At the centre of this site sits a phenylalanine, next to a short, greasy loop of valines and methionine, with lysines and an arginine nearby. The target is a DUF2147 domain-containing protein from Novosphingobium sp. Gsoil 351, and the binder was a 63-residue minibinder. Every structure and outcome here is a computed prediction, not a lab measurement.

Target sequence: MKLFSRRALGTAPRRNSREERDLPRIVLTVAAFAATTANAAPASIAGNWNTDDGRAIVTVAPCGGGLCATISRFLFAEPPGGVRDAKNPDPKLRNRRVLGSNVLWNLKPAGKTWAGTGYSARDGRTFKATASSDGGRLNLKGCVMVFCKTVVWTRVQPLT

Starting binder: QLSPEERKAIEEEMERYLRENGFFGDDDELDFEPASDEEFDEAVEIFEYARENGSKDFFPLNQ

The predicted pose of the binder on its target:
Amino acid sequence: MKLFSRRALGTAPRRNSREERDLPRIVLTVAAFAATTANAAPASIAGNWNTDDGRAIVTVAPCGGGLCATISRFLFAEPPGGVRDAKNPDPKLRNRRVLGSNVLWNLKPAGKTWAGTGYSARDGRTFKATASSDGGRLNLKGCVMVFCKTVVWTRVQPLT
Amino acid sequence: QLSPEERKAIEEEMERYLRENGFFGDDDELDFEPASDEEFDEAVEIFEYARENGSKDFFPLNQ
């Protein structure tokens, strides 16, 4: 059955998100005066973040033209041999350490947010990631199809 | 213009598909945020592709 085939996209399925507006005439003119980005860049999310469950520190840093995030520290004592990526769908990756693994990648500006891909070792699943920060808190929205959840990470304070 | 009932039916198909393919455990998958129209449209494209190709993953794995 093809419920999705029905003009489910209504009048304009992909008239959105995009550059359909007469972008060259307006955006380029305004952006030239800023001498920066065409629009305000999203606030940086680089840095060290406590995860919402209190179990890890994640480091967000530049990589490959965007931002990536890795688990840089666990806030509990790991078992002997460390926490392994046991639910990874790729059997060749199941013995890798979760510590130091990528959990967000290809984060690129998307309006006022960073958009990319995430991975949850707890579930062994990738998800669409959208991240933004107000300075001290990082809101991370993860979606699989229409099913989304948002968690809040808190910036790690500098060492004293 | 998708009616609210039609959209809900499609979202229920997506949920059933994900459960049948092991995406949701016995956790709180029922506590999801409402998807925006854009998120819904993207999800429909992904869902159609996944069903047609038997895909178990919607995004490339990172190493």
């Amino acid at each position: 059955m093809k419920l999705f085939s029905r003009r489910a996209l209504g009048t304009a399925p992909r008239r959105n998100s995009r550059e359909e507006r007469d972008l060259p005439r307006i955006v380029l003119t305004v952006a030239a005066f800023a001498a920066t980005t065409a629009n305000a860049a999203p606030a940086s999310i680089a840095g060290n973040w406590n995860t919402d469950d209190g179990r890890a520190i994640v480091t967000v840093a530049p990589c490959g033209g965007g931002l990536c995030a890795t688990i840089s520290r666990f806030l509990f004592a790991e078992p002997p041999g460390g926490v392994r990526d046991a639910k990874n769908p790729d059997p060749k990756l199941r013995n890798r350490r979760v510590l130091g693994s990528n959990v967000l990648w290809n984060l690129k500006p998307a309006g006022k947010t960073w958009a990319g891909t995430g991975y949850s070792a707890r579930d062994g699943r990738t998800f669409k990631a959208t991240a933004s920060s107000d300075g001290g808190r990082l809101n991370l929205k993860g979606c699989v199809m229409v099913f989304c959840k948002t968690v809040v990470w808190t910036r790690v304070q500098p060492l004293t | 213009q998708l009616s609210p009932e039609e959209r809900k039916a499609i979202e229920e198909e997506m949920e059933r598909y994900l459960r049948e393919n092991g995406f949701f455990g016995d956790d709180d998958e029922l506590d999801f945020e409402p998807a925006s129209d854009e998120e819904f449209d993207e999800a429909v494209e992904i869902f159609e592709y996944a069903r047609e190709n038997g895909s178990k993953d919607f995004f490339p794995l990172n190493q």

All mutations were made in the binder, each on the best design so far. In the text, residues numbered above 63 belong to the target.

The first variant paired Gln1Val, at the chain's tip, with Ile10Val in the first helix. Neither original residue touched the target steadily. Predicted binding went down, and the complex could not be placed with confidence. The contacts did not explain why.

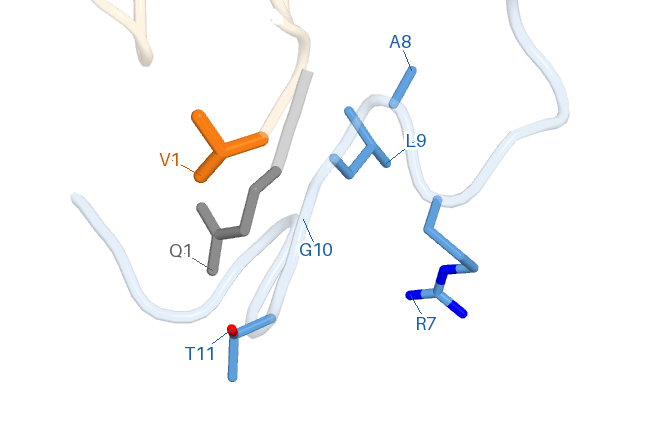
Gln1Val on the earlier pose near target Arg7 to Thr11, with the old side chain gray, the new one orange and the target blue. The close-ups each come from a single predicted structure, whose polar contacts are dashed; only those that persist from model to model count as bonds in the text.

Glu15Gln changed a first-helix residue that rested against the target's Phe147. This was a large predicted regression, with no reliable pose. Glutamine is nearly the same size as glutamate, so the negative charge may have mattered.

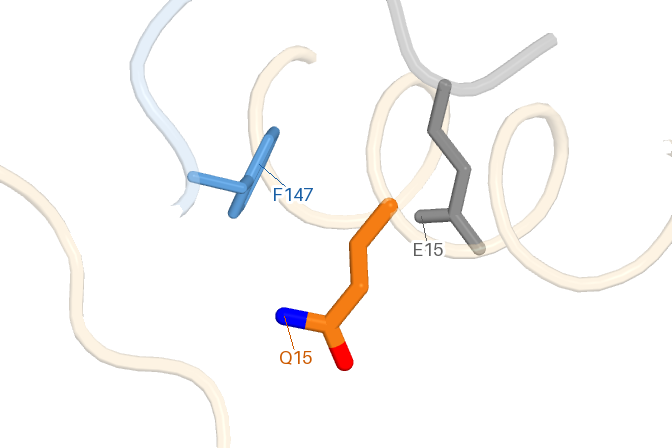
Glu15Gln beside target Phe147.

Leu61Glu put a charge in the binder's tail, where leucine lay against Pro89, Tyr119 and Thr126. The modelled verdict was neutral. The pose shifted and Glu61 hydrogen-bonded to Thr117, perhaps offsetting the lost packing. Leucine stayed.

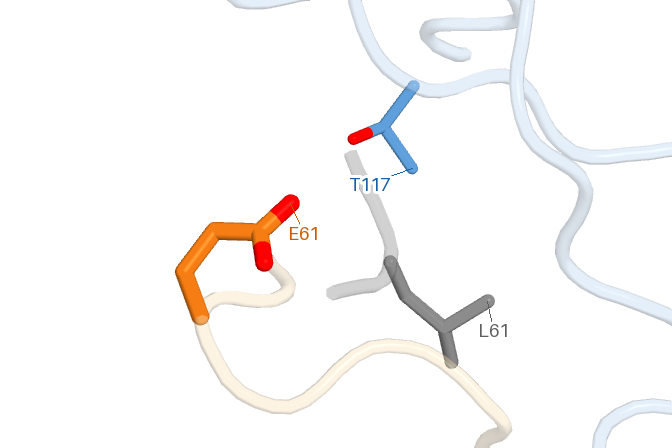
Leu61Glu near target Thr117, with the old binder laid onto the new pose.

Glu48Lys and Glu52Met changed two second-helix residues with no steady target contact. Predicted binding was essentially unchanged. Although the pose moved, neither replacement found a partner, and the pair was not kept.

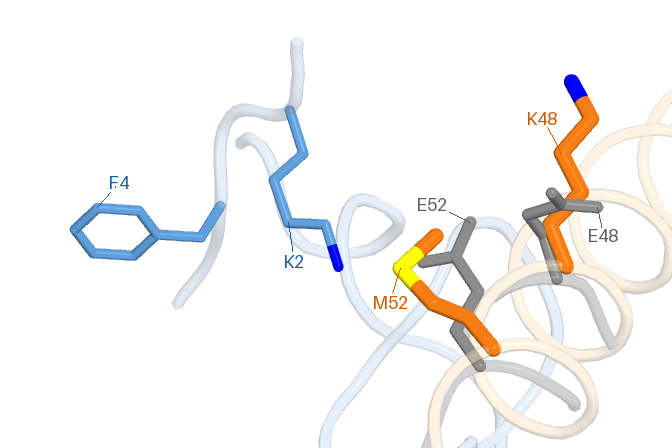
Glu48Lys and Glu52Met, with target Lys2 and Phe4.

Asp28Tyr and Phe32Asn fell in the loop between the helices. Asp28 had no regular partner, while Phe32 covered Phe147, Cys148 and Lys149. Predicted binding dropped sharply, leaving no trustworthy pose. A polar amide plausibly suited that greasy patch poorly, though Tyr28 could share the blame.

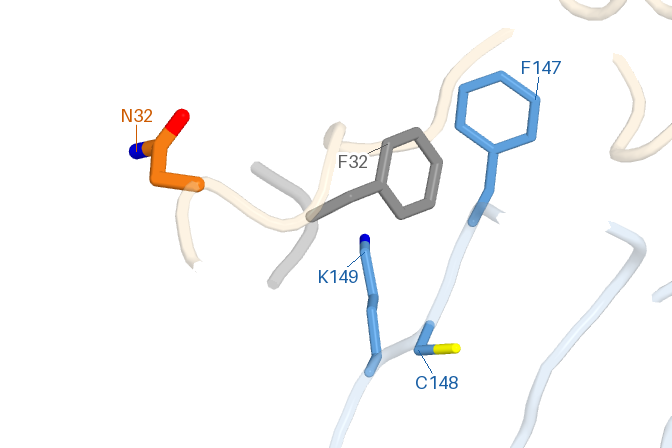
Phe32Asn on the earlier pose, with target Phe147, Cys148 and Lys149.

Leu61Ile returned to the leucine touching Pro89, Tyr119 and Thr126. The prediction showed no real change from the best design so far. Isoleucine touched the same residues, as might be expected of an isomer, and was not adopted.

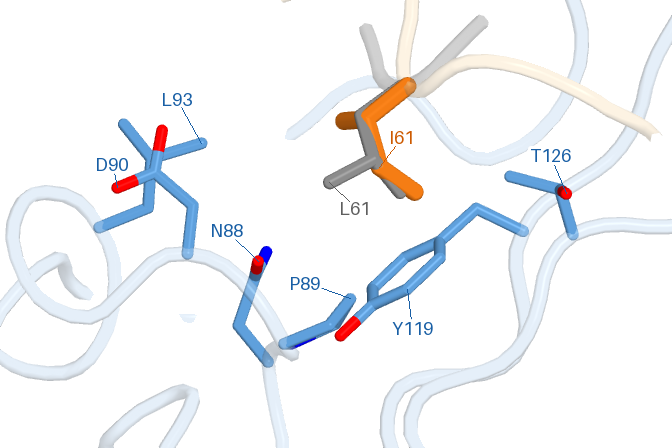
Leu61Ile among target residues including Pro89, Tyr119 and Thr126.

Gly25Glu and Phe32Val altered a loop glycine with no steady contact and the ring lying over Phe147, Cys148 and Lys149. The pair was predicted to stabilize binding and was carried forward. In a shifted pose, Glu25 formed a salt bridge with Arg122, and Val32 sat against Val146 and Phe147. The binder's Phe23 and Phe24 both reached Val144, while its first helix lost some contact with Met145 and Val146. The new charge pair, the smaller hydrophobic side chain or both may have helped.

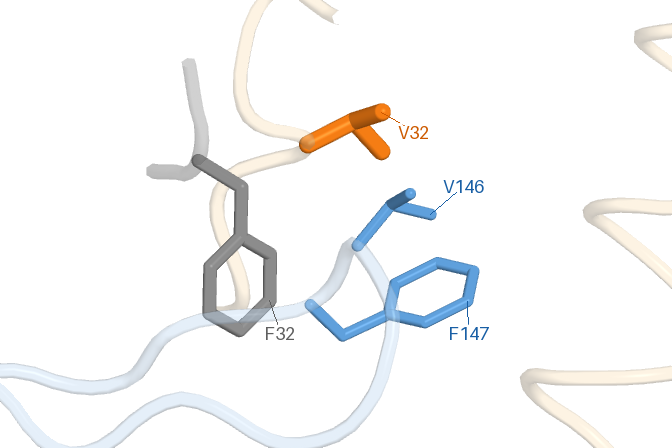
Phe32Val with target Val146 and Phe147, the old binder laid onto the new pose.

Glu15Asp shortened the side chain resting on Phe147 while keeping its charge. The predicted result was a steep decline, with no confident placement. Charge alone was evidently not enough: glutamate's reach, or its greater comfort in a helix, probably counted too.

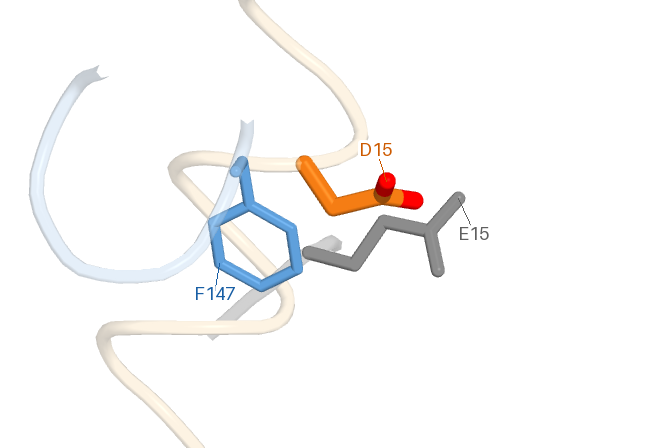
Glu15Asp beside target Phe147.

Phe59Asn replaced a ring in the tail that leaned on Thr126 and Phe127. Predicted binding went up, and this became the best design so far. Asn59 stayed against Thr126 and hydrogen-bonded to it, suggesting that a small polar group suited the threonine better than a large ring.

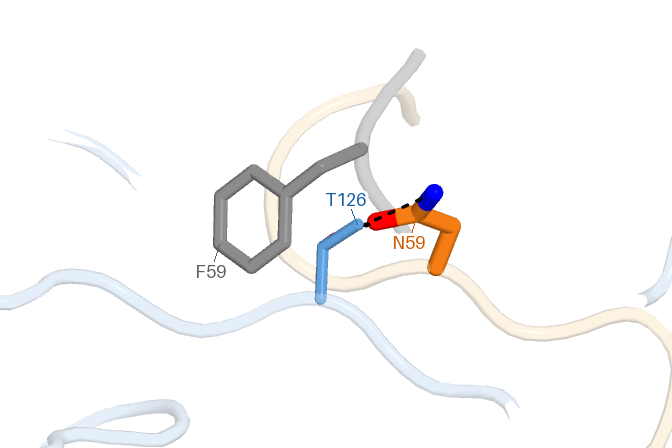
Phe59Asn with target Thr126, the old binder laid onto the new pose.

Glu33Trp changed a busy loop residue. By then Glu33 made salt bridges with Lys128 and Lys141, touched Cys143 and Cys148, and shared a backbone hydrogen bond with Val146. The variant was a predicted step back. Tryptophan kept the backbone bond and lay against Val146, but that apparently could not make up for the lost salt bridges.

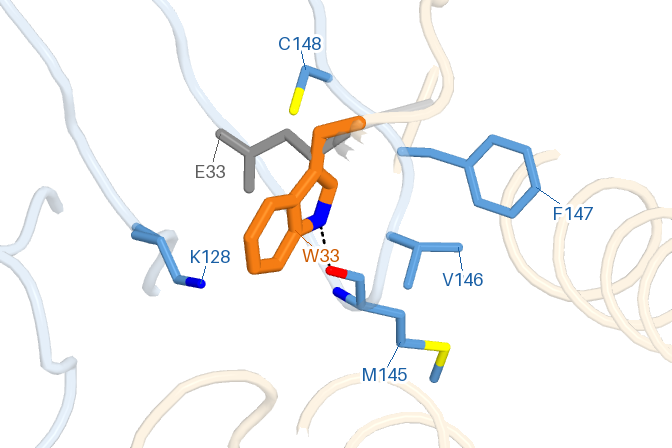
Glu33Trp near target Lys128 and Met145 to Cys148, the old binder laid onto the new pose.

Phe23Leu and Phe24Leu removed neighbouring loop rings, the first touching Arg125 and Val144, the second Val144, Phe147 and Lys149. The change was strongly destabilizing in the model, and no dependable pose emerged. Leucine is still hydrophobic, so ring size or flatness probably mattered at one or both positions.

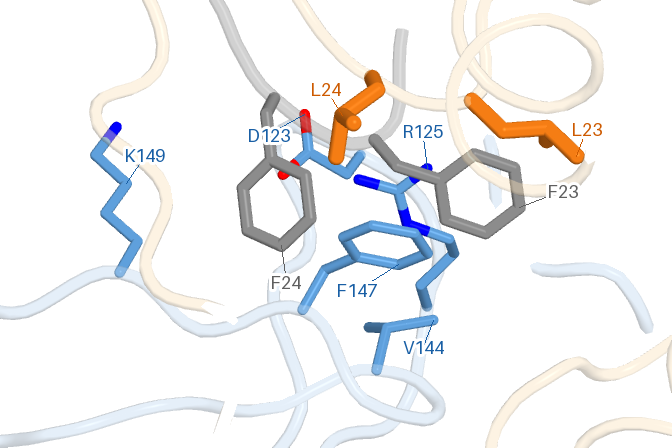
Phe23Leu and Phe24Leu near target Arg125, Val144, Phe147 and Lys149.

Ala43Phe enlarged a second-helix residue that only grazed Met145 and Val146. The predicted outcome was an improvement, and the mutation was kept. The ring settled against both residues, likely covering hydrophobic surface that alanine was too short to reach.

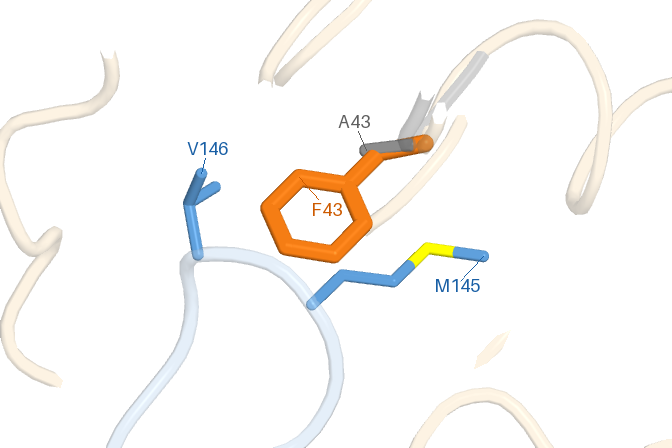
Ala43Phe with target Met145 and Val146, the old binder laid onto the new pose.

Glu15Tyr tried an aromatic ring where glutamate met Phe147. Predicted binding fell a long way. Tyrosine still touched Phe147, but the binder lost its Glu33 salt bridge to Lys128, its Ile46 contact with Met145 and its Ser55 backbone bond to Arg125. Its Glu25 also ended up near the like-charged Asp123. With glutamine and aspartate also faring badly, the position seemed to need glutamate's particular length and charge.

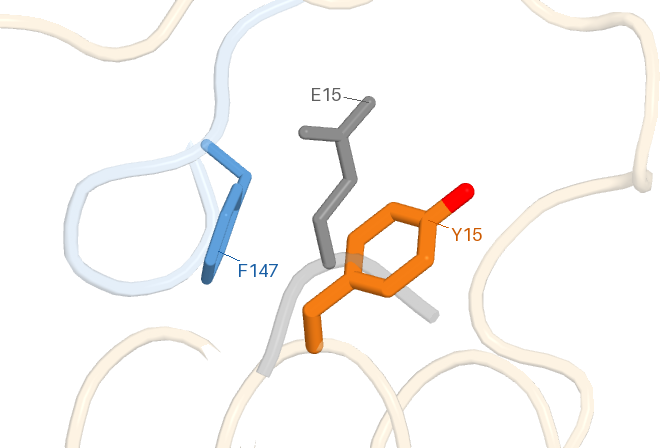
Glu15Tyr beside target Phe147.

Phe23His and Asp57Asn changed the ring touching Arg125 and Val144, along with a tail residue that had no steady partner by then. The pair was a predicted regression. The pose shifted, His23 kept Arg125 but lost Val144, and Asn57 only brushed Pro89. The binder's Ser55 also lost its hydrogen bonds to Arg125. Histidine may have been too polar for the valine, but the two mutations were not separated.

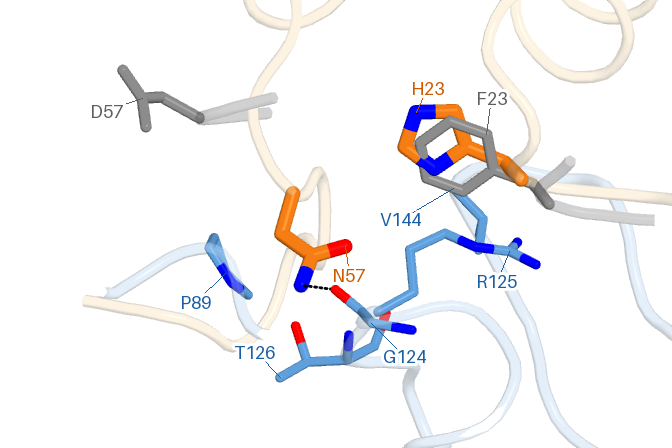
Phe23His and Asp57Asn near target Pro89, Arg125 and Val144.

Glu42Arg reversed a second-helix charge that no longer had a steady contact, and Ser55Ile replaced the serine hydrogen-bonded to Arg125. Together they were heavily destabilizing in the prediction, which gave no convincing pose. Losing the serine hydroxyl could explain it, as could adding positive charge against a lysine-rich site.

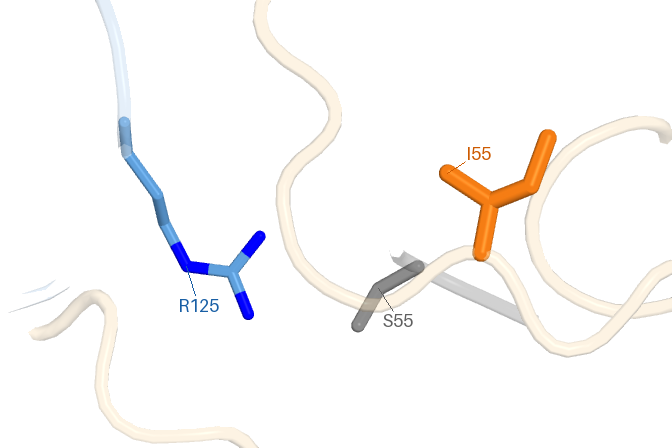
Ser55Ile on the earlier pose, with target Arg125.

Asp31Glu lengthened a loop residue bonded backbone to backbone with Cys148, and Phe43Tyr added a hydroxyl to the ring on Met145 and Val146. Predicted binding stayed about level. Both new residues kept those contacts, probably because the backbone bond and the ring were preserved. Neither was carried forward.

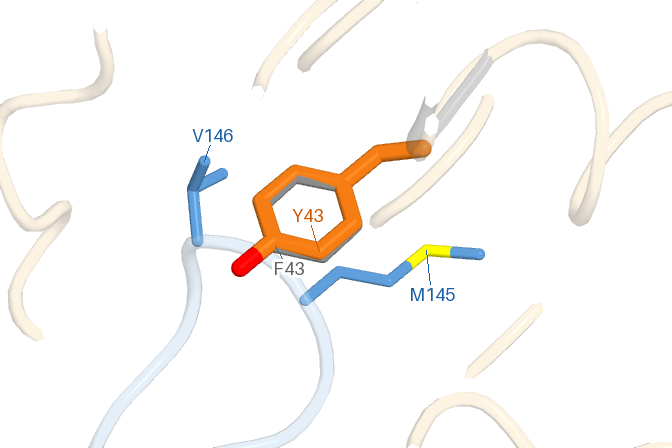
Phe43Tyr with target Met145 and Val146, the old binder laid onto the new pose.

The best design overall carried Gly25Glu, Phe32Val, Ala43Phe and Phe59Asn. It was predicted to bind far better than the starting design, with a confidently modelled interface, although Glu25 and Asn59 were no longer among its steady contacts.

Final binder: QLSPEERKAIEEEMERYLRENGFFEDDDELDVEPASDEEFDEFVEIFEYARENGSKDFNPLNQ

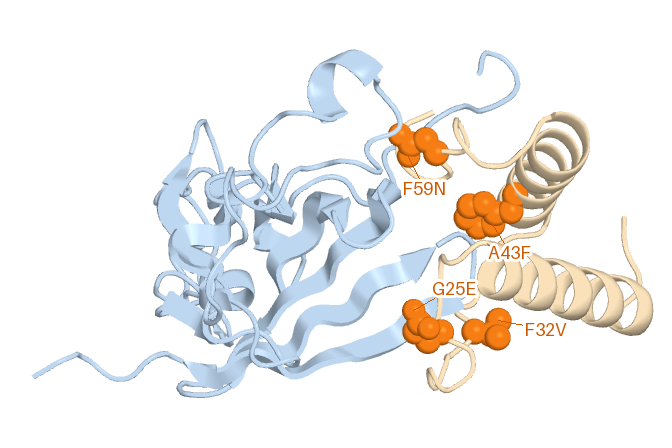
The final complex, with the target pale blue, the binder pale orange and the mutated side chains as orange spheres.

For this target, the predictions favor hydrophobic cover over the stretch from Val144 to Phe147. In the binder, that meant phenylalanines at 23 and 24, valine at 32 and an aromatic ring at 43, supported by Met14, Leu18, Ile46, Phe47 and Phe58. Backbone hydrogen bonds from binder positions 31 and 33 held Cys148 and Val146.

Around that core, the predictions favor acidic and small polar side chains: Glu33 for the target's Lys128 and Lys141, Asp28 for Lys149, Ser55 for Arg125, and asparagine over phenylalanine at 59. Position 15, against Phe147, preferred glutamate to every replacement tried, whereas 48, 52 and 61 were tolerant. The modelled results argue against replacing Glu15 or trading Glu33's charge for bulk. Less certainly, since these changes came in pairs, they also argue against shrinking the rings at 23 and 24, making 23 or 32 polar, or giving up Ser55.